The target is a bacterial arsenate reductase.

Target sequence: MSEAEGVDVYWLPHCSTCQKAVEHLRGKGVTIRSLRDLKAQPLEHAEVEDLARKVGGAETLFSKRAMKYRKMGLHEQTLSEEDLLRLMTEEYTFITRPVVVHGDKATAGFSAKRLDALVEG

Starting nanobody, numbered sequentially along its chain: EVQLVESGGGVVQPGGSLRLSCAASGFTLDDGIMSWVRQAPGKGPEWVSSIDLDSGDTMYADSVKGRFTISRDNSKNTLYLQMNSLRPEDTALYYCAKDALPGEPFGRSSQGTLVTVSS

This is the structural model for those sequences.
């Protein structure tokens, strides 16, 4: 049995930032093994935990730019790591997109520099 | 090139209504957050309303809740702000902005449209 080389992408198909990341990966010849639509196929808690670990922490994965962050008054609260993981599991807009996974590491949000480092390293 | 062009401003009496438009070009209004921001004479910019273009969620400043409605028409690539029950304190230059959220710096890259509410 062999392991497929490539990355797994967690995205929204109409998200322009996500589309730029996919275009960047394809332009570099990187195989995209999967494209997971975060709205259509929400993540389970264990999946959120796994992504948080791979990006370097729940705070790195969590998006304070989500409108519900302010609508729910979260900006006025001190949130624990477990709070962040729960919120991202309950509401996909709290997950910074895209998330690109290569092996045991991942990036959140699009940066060509960080994405290149992820796939070349 | 990316552009935002506002229109629909004018002079209206208290209690009146206006509908502002923000036509986008160079990108599509199908992802991210769009906002309305206003700046009254002699004051700093004030966030008014936002819409998440993916989820459809909306958010409003307390001062405009129940009176203003943000919306969009993707076929026209245009963002709207319906303003009802206008008050003199709503007098301001109104502009739209991509990714402008409360508590973050607001950059203005468009001219805006002036709304004056006076009797």
């Amino acid at each position: 049995m062999s392991e497929a080389e490539g990355v797994d992408v967690y995205w929204l198909p109409h998200c322009s930032t996500c589309q730029k990341a996919v275009e960047h990966l394809r332009g570099k010849g990187v195989t995209i093994r999967s494209l997971r639509d975060l709205k259509a196929q929400p993540l389970e808690h264990a999946e959120v935990e796994d992504l948080a670990r791979k990006v370097g922490g729940a705070e790195t994965l969590f998006s304070k730019r989500a409108m519900k962050y302010r609508k729910m008054g979260l900006h006025e609260q001190t949130l624990s790591e477990e709070d962040l993981l729960r919120l991202m599991t309950e509401e996909y807009t709290f997950i910074t997109r895209p998330v690109v996974v290569h092996g045991d590491k991942a990036t959140a949000g699009f940066s060509a520099k960080r994405l290149d480092a992820l796939v070349e390293g | 090139e990316v552009q935002l062009v506002e229109s629909g401003g004018g002079v209206v009496q208290p209690g009146g209504s206006l509908r502002l438009s923000c036509a986008a070009s160079g990108f599509t209004l199908d992802d991210g957050i769009m906002s309305w921001v206003r700046q009254a004479p002699g004051k700093g910019p004030e966030w008014v309303s936002s819409i998440d273009l993916d989820s459809g969620d909306t958010m409003y400043a307390d001062s405009v809740k129940g009176r203003f409605t943000i919306s969009r028409d993707n076929s026209k690539n245009t963002l709207y702000l319906q303003m009802n029950s206008l008050r003199p304190e709503d007098t301001a230059l109104y502009y739209c902005a991509k990714d402008a959220l409360p508590g973050e710096p607001f950059g203005r890259s468009s001219q805006g449209t002036l709304v004056t509410v006076s009797s």

All structures and binding outcomes here come from computation, not experiment.

The first design made the binder mutation S55N, replacing a serine that grazed target Y92. Predicted affinity was essentially unchanged, so the starting nanobody remained the incumbent, the best design so far. The asparagine reached target K39, E91, Y92 and T93, apparently too lightly to matter.

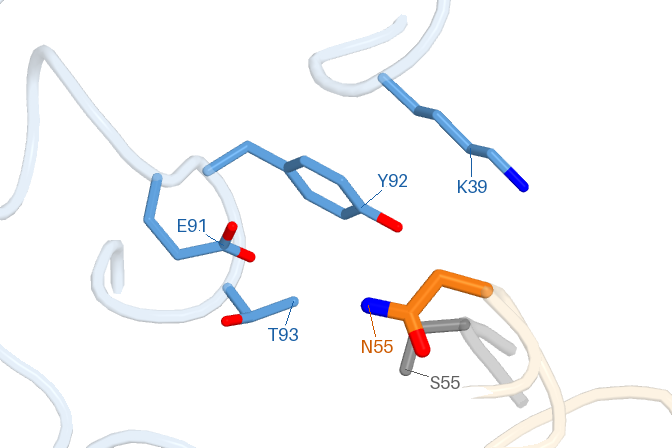
S55N beside target K39, E91, Y92 and T93, with the old side chain gray, the new one orange and target residues blue. Throughout, dashed lines are the polar contacts of just the one model drawn; the text counts only contacts that most of the models share.

D31M replaced an aspartate that lay against target H14 and C15, hydrogen-bonded to the S16 backbone and formed a salt bridge with R97. The mutation was predicted to impair binding. Methionine kept only the C15 contact, suggesting that hydrophobic bulk could not make up for the lost polar interactions.

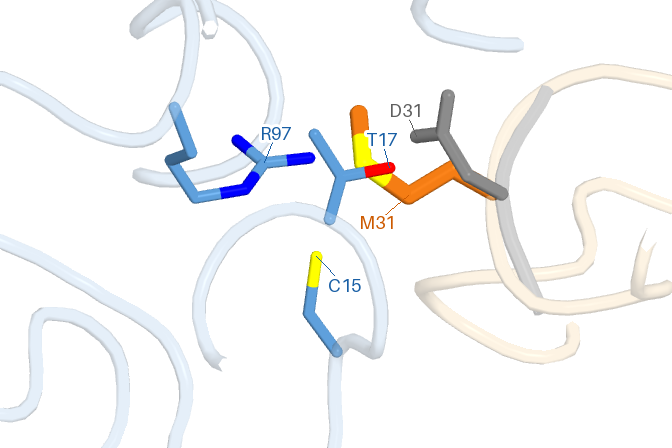
D31M near target C15, T17 and R97, with the old binder overlaid on the new pose.

P102N removed a proline that rested on target R70 and hydrogen-bonded to it through the binder backbone. Predicted affinity was far lower, and the binder could not be placed reliably. The proline ring may have held its loop in the shape needed to meet R70.

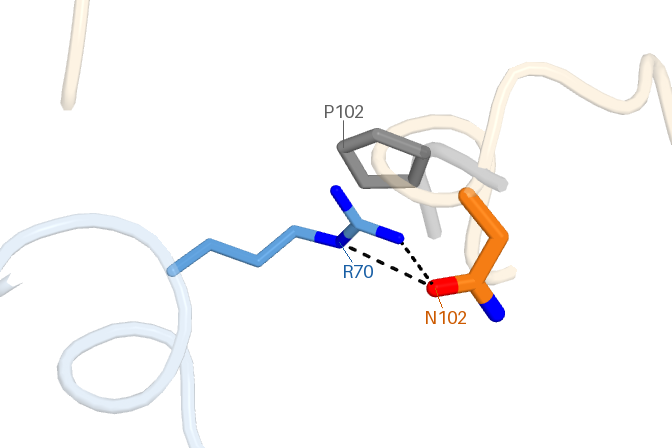
P102N beside target R70.

S50V altered a serine in contact with target M67. This was predicted to destabilize the complex. Valine still touched M67, and binder D31 gained a hydrogen bond to target S16, so the contacts did not explain the loss.

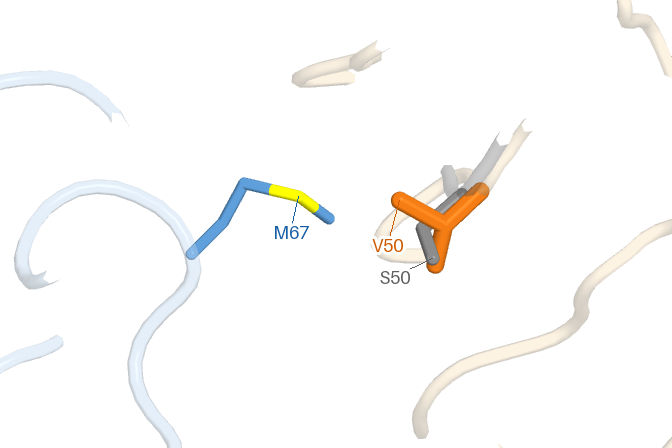
S50V beside target M67.

D31N neutralized the aspartate that met target H14, C15, S16 and R97. Predicted affinity was lower than the incumbent's. Asparagine kept only C15. Binder D54 and E104 gained salt bridges to target R97 and R70, respectively, while D54 lost its hydrogen bond to target Y92 and binder L101 loosened from target R65. Since asparagine is shaped much like aspartate, the missing charge was the likely cause.

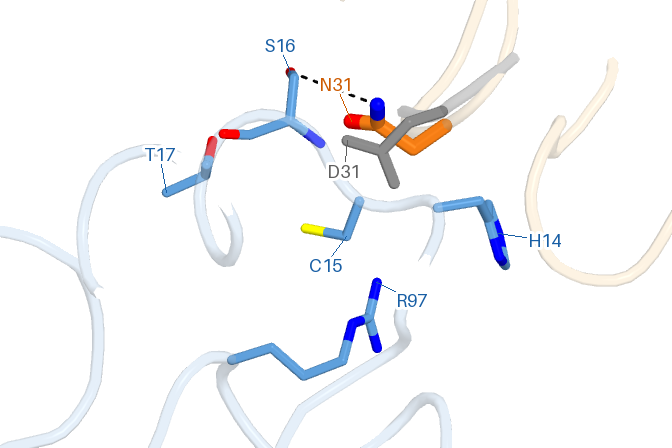
D31N with target H14, C15, S16, T17 and R97.

P102E put an acid in place of the proline lying against target R70. It was predicted to impair binding, and the modelled arrangement was uncertain. Any attraction to the arginine probably failed to offset the loss of proline's rigidity.

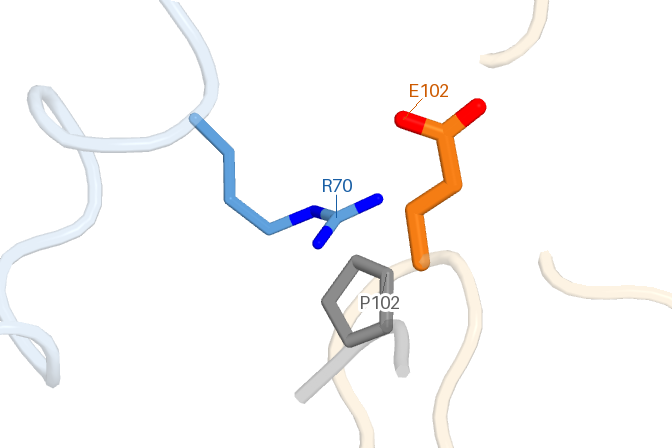
P102E beside target R70.

The next design combined S55T, at the edge of target Y92, with P102E, at the proline contacting target R70. The pair was predicted to destabilize the complex severely, and no dependable structure emerged. P102E had been unfavorable alone, but there were no trustworthy contacts to explain the larger drop.

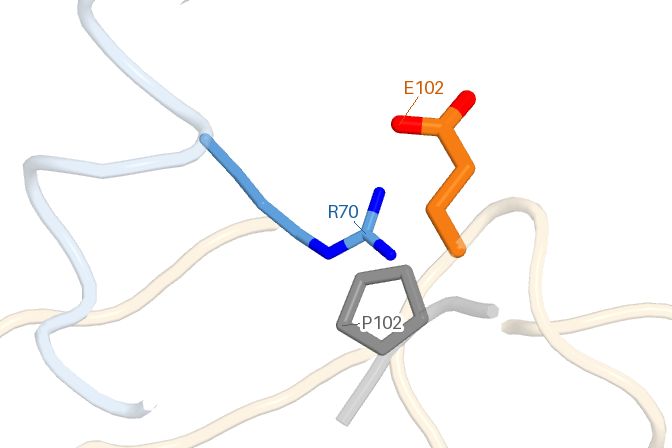
P102E in the double mutant, beside target R70.

I51M changed a residue that only brushed target M67. Predicted affinity stayed about level, and the starting nanobody was still the incumbent. Methionine made the same marginal contact, consistent with a small role at the interface.

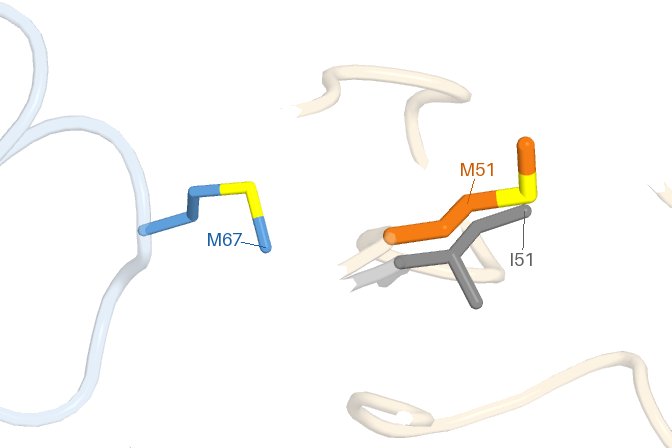
I51M near target M67.

D52E lengthened an aspartate that sat against target M67. The mutation was predicted to improve binding, and this design became the incumbent. Glutamate kept that contact, added a hydrogen bond to the M67 backbone and reached target T93. The extra methylene presumably let the same acidic group meet partners previously out of range.

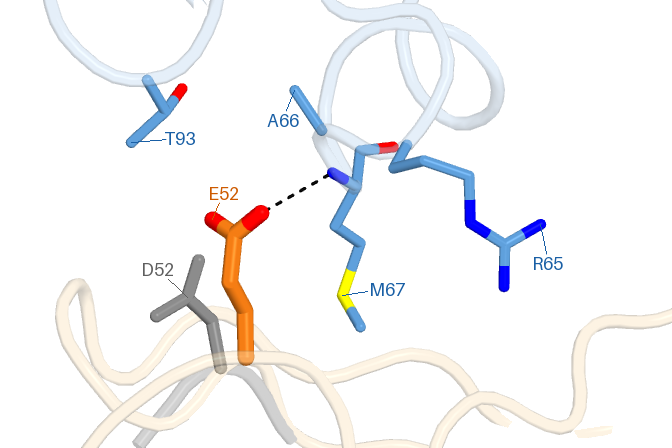
D52E with target R65, A66, M67 and T93.

D30Q and D54N were then added together. In the incumbent, D30 skimmed target H14, while D54 touched target L12 and hydrogen-bonded through its own backbone to target K39. Predicted affinity was higher, and both mutations were carried forward. Q30 lay against H14 and hydrogen-bonded to it. N54 kept the K39 bond and engaged target Y92 through packing and a backbone hydrogen bond. Binder D31 also settled against H14, although binder E52 lost its bond to the target M67 backbone. Neutral amides may have eased charge crowding among the binder's acids, but neither mutation could be credited separately.

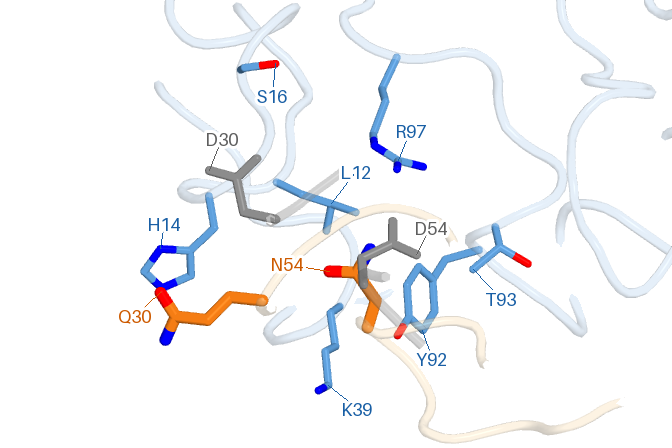
D30Q and D54N with target L12, H14, S16, K39, Y92, T93 and R97.

G32W introduced tryptophan at a glycine in faint contact with target R97. It was predicted to impair binding greatly, leaving the binder's position unresolved. The large ring probably lacked room, or the loop needed glycine's backbone freedom.

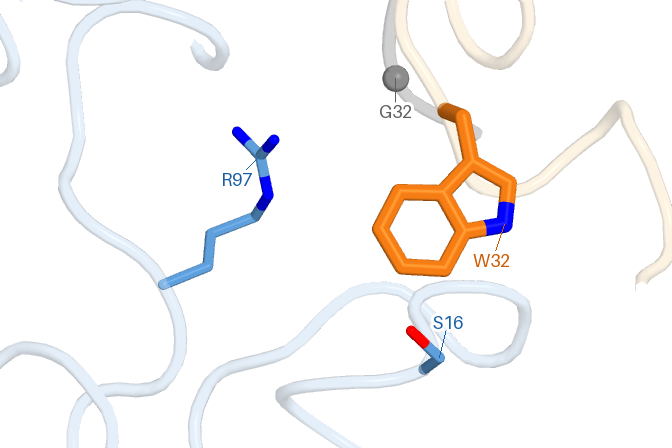
G32W near target S16 and R97.

E52F exchanged the glutamate resting on target M67 and T93 for an aromatic ring. Predicted affinity was much lower, with no reliable model of the complex. Since both aspartate and glutamate had fitted here, the site seemed to suit a slimmer, polar side chain.

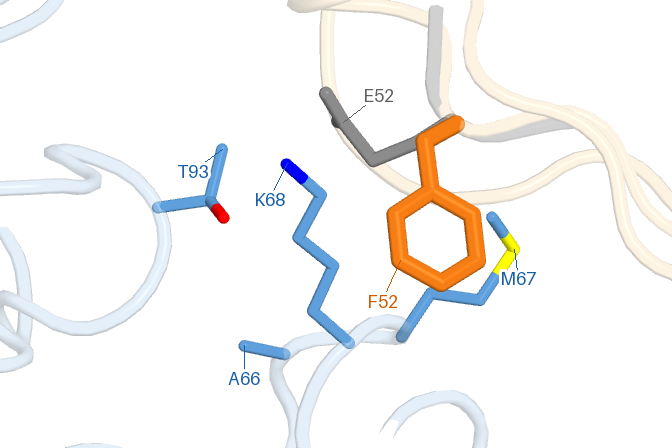
E52F overlaid on the earlier design's pose, with target A66, M67, K68 and T93.

M59Q replaced a methionine spanning target M67, R70 and K71. The change was predicted to destabilize the complex sharply, and its new contacts could not be assigned. Glutamine is similar in length but polar, so it was probably a poor partner for the target methionine and the hydrocarbon stems of arginine and lysine.

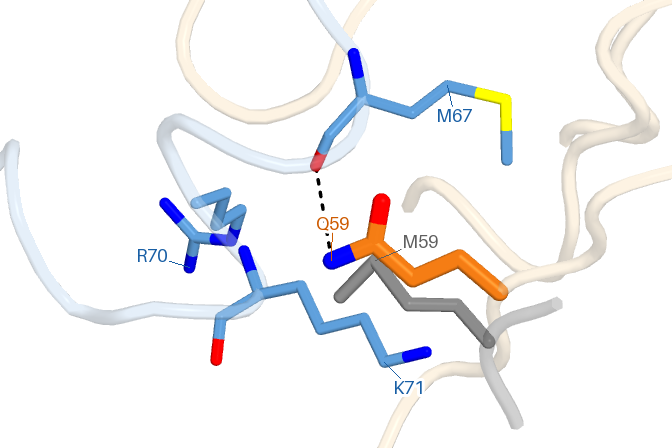
M59Q with target M67, R70 and K71.

D31E extended the aspartate that touched target H14 and C15 and paired with R97. Predicted affinity was far lower. Yet glutamate kept all of these contacts and added target L12, while binder D57 traded packing on target M67 and K71 for a salt bridge with K68. The contacts gave no clear explanation, though the longer side chain may have strained the fit.

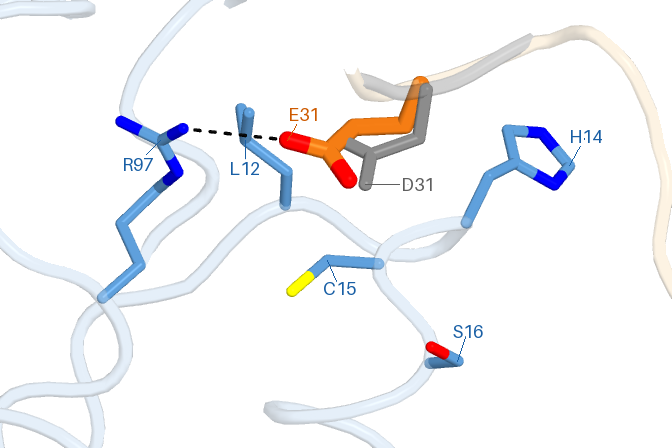
D31E with target L12, H14, C15, S16 and R97.

L101D placed a charge where leucine lightly touched target R65 and M67. This design was predicted to impair binding severely and had no well-defined placement. Despite the nearby arginine, leucine's nonpolar bulk may have been needed to support the loop.

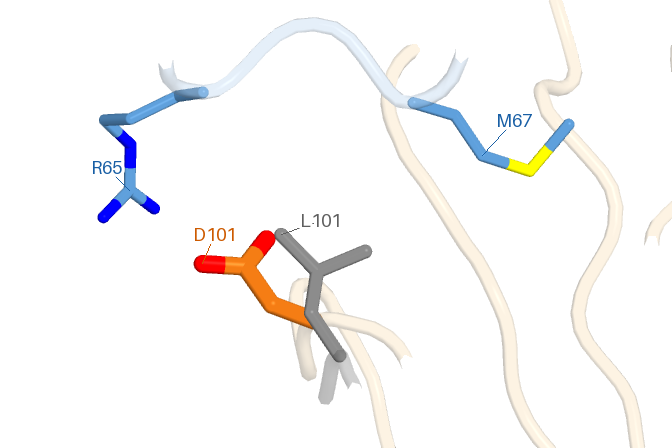
L101D overlaid on the earlier design's pose, with target R65 and M67.

S55T was next made alone on the incumbent, where the serine still grazed target Y92. It was predicted to stabilize the complex and was kept. Threonine packed against Y92, plausibly through its added methyl group, where asparagine had made only glancing contact. Binder D57 switched its salt bridge from target K71 to K68 and stopped packing on M67 and K71. The earlier loss with S55T had come alongside P102E and on the starting background.

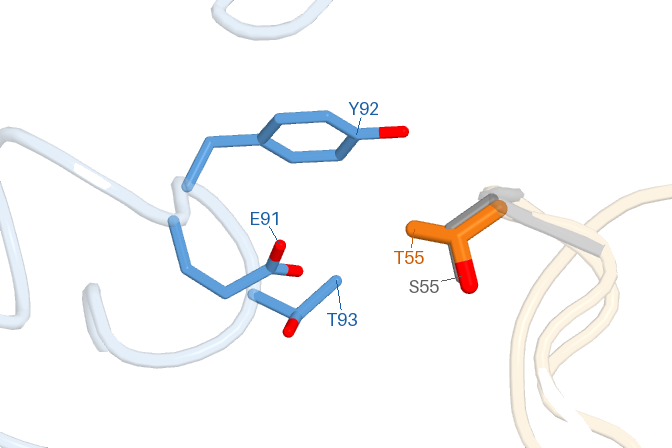
S55T with target E91, Y92 and T93.

The best design overall carried D30Q, D52E, D54N and S55T. Its predicted affinity was far higher than the starting nanobody's, and its interface was modelled with confidence.

Final sequence: EVQLVESGGGVVQPGGSLRLSCAASGFTLQDGIMSWVRQAPGKGPEWVSSIELNTGDTMYADSVKGRFTISRDNSKNTLYLQMNSLRPEDTALYYCAKDALPGEPFGRSSQGTLVTVSS

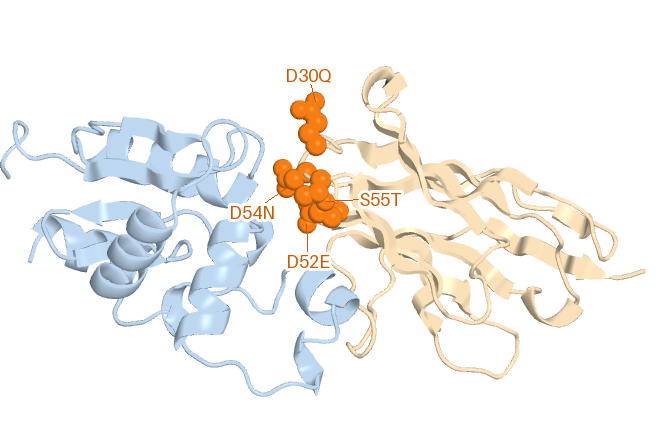
The final complex, with the target pale blue, the binder pale orange and the side chains that differ from the start as orange spheres.

Against this target, the predictions favored aspartate at binder position 31, facing target H14, C15 and R97. Both its charge and its length appeared to matter. Around target M67, they favored glutamate at binder position 52 and hydrophobic methionine at 59, with proline at 102 against target R70 and leucine at 101 against target R65. They also favored threonine at 55 beside target Y92 and, as a pair, neutral amides at 30 and 54 facing target H14 and Y92.

Other modelled contacts were never tested by mutation: binder I33 packed against target M67, binder D57 and E104 formed salt bridges with target K68 and R65, and the backbones of binder T58 and D99 bonded to target K71 and R65.

The predictions disfavored bulky aromatics at binder positions 32 and 52, valine at 50, and polar replacements for binder M59, L101 or P102. A nearby target arginine was not reason enough to add an acid, as predicted affinity was lower with one at either 101 or 102.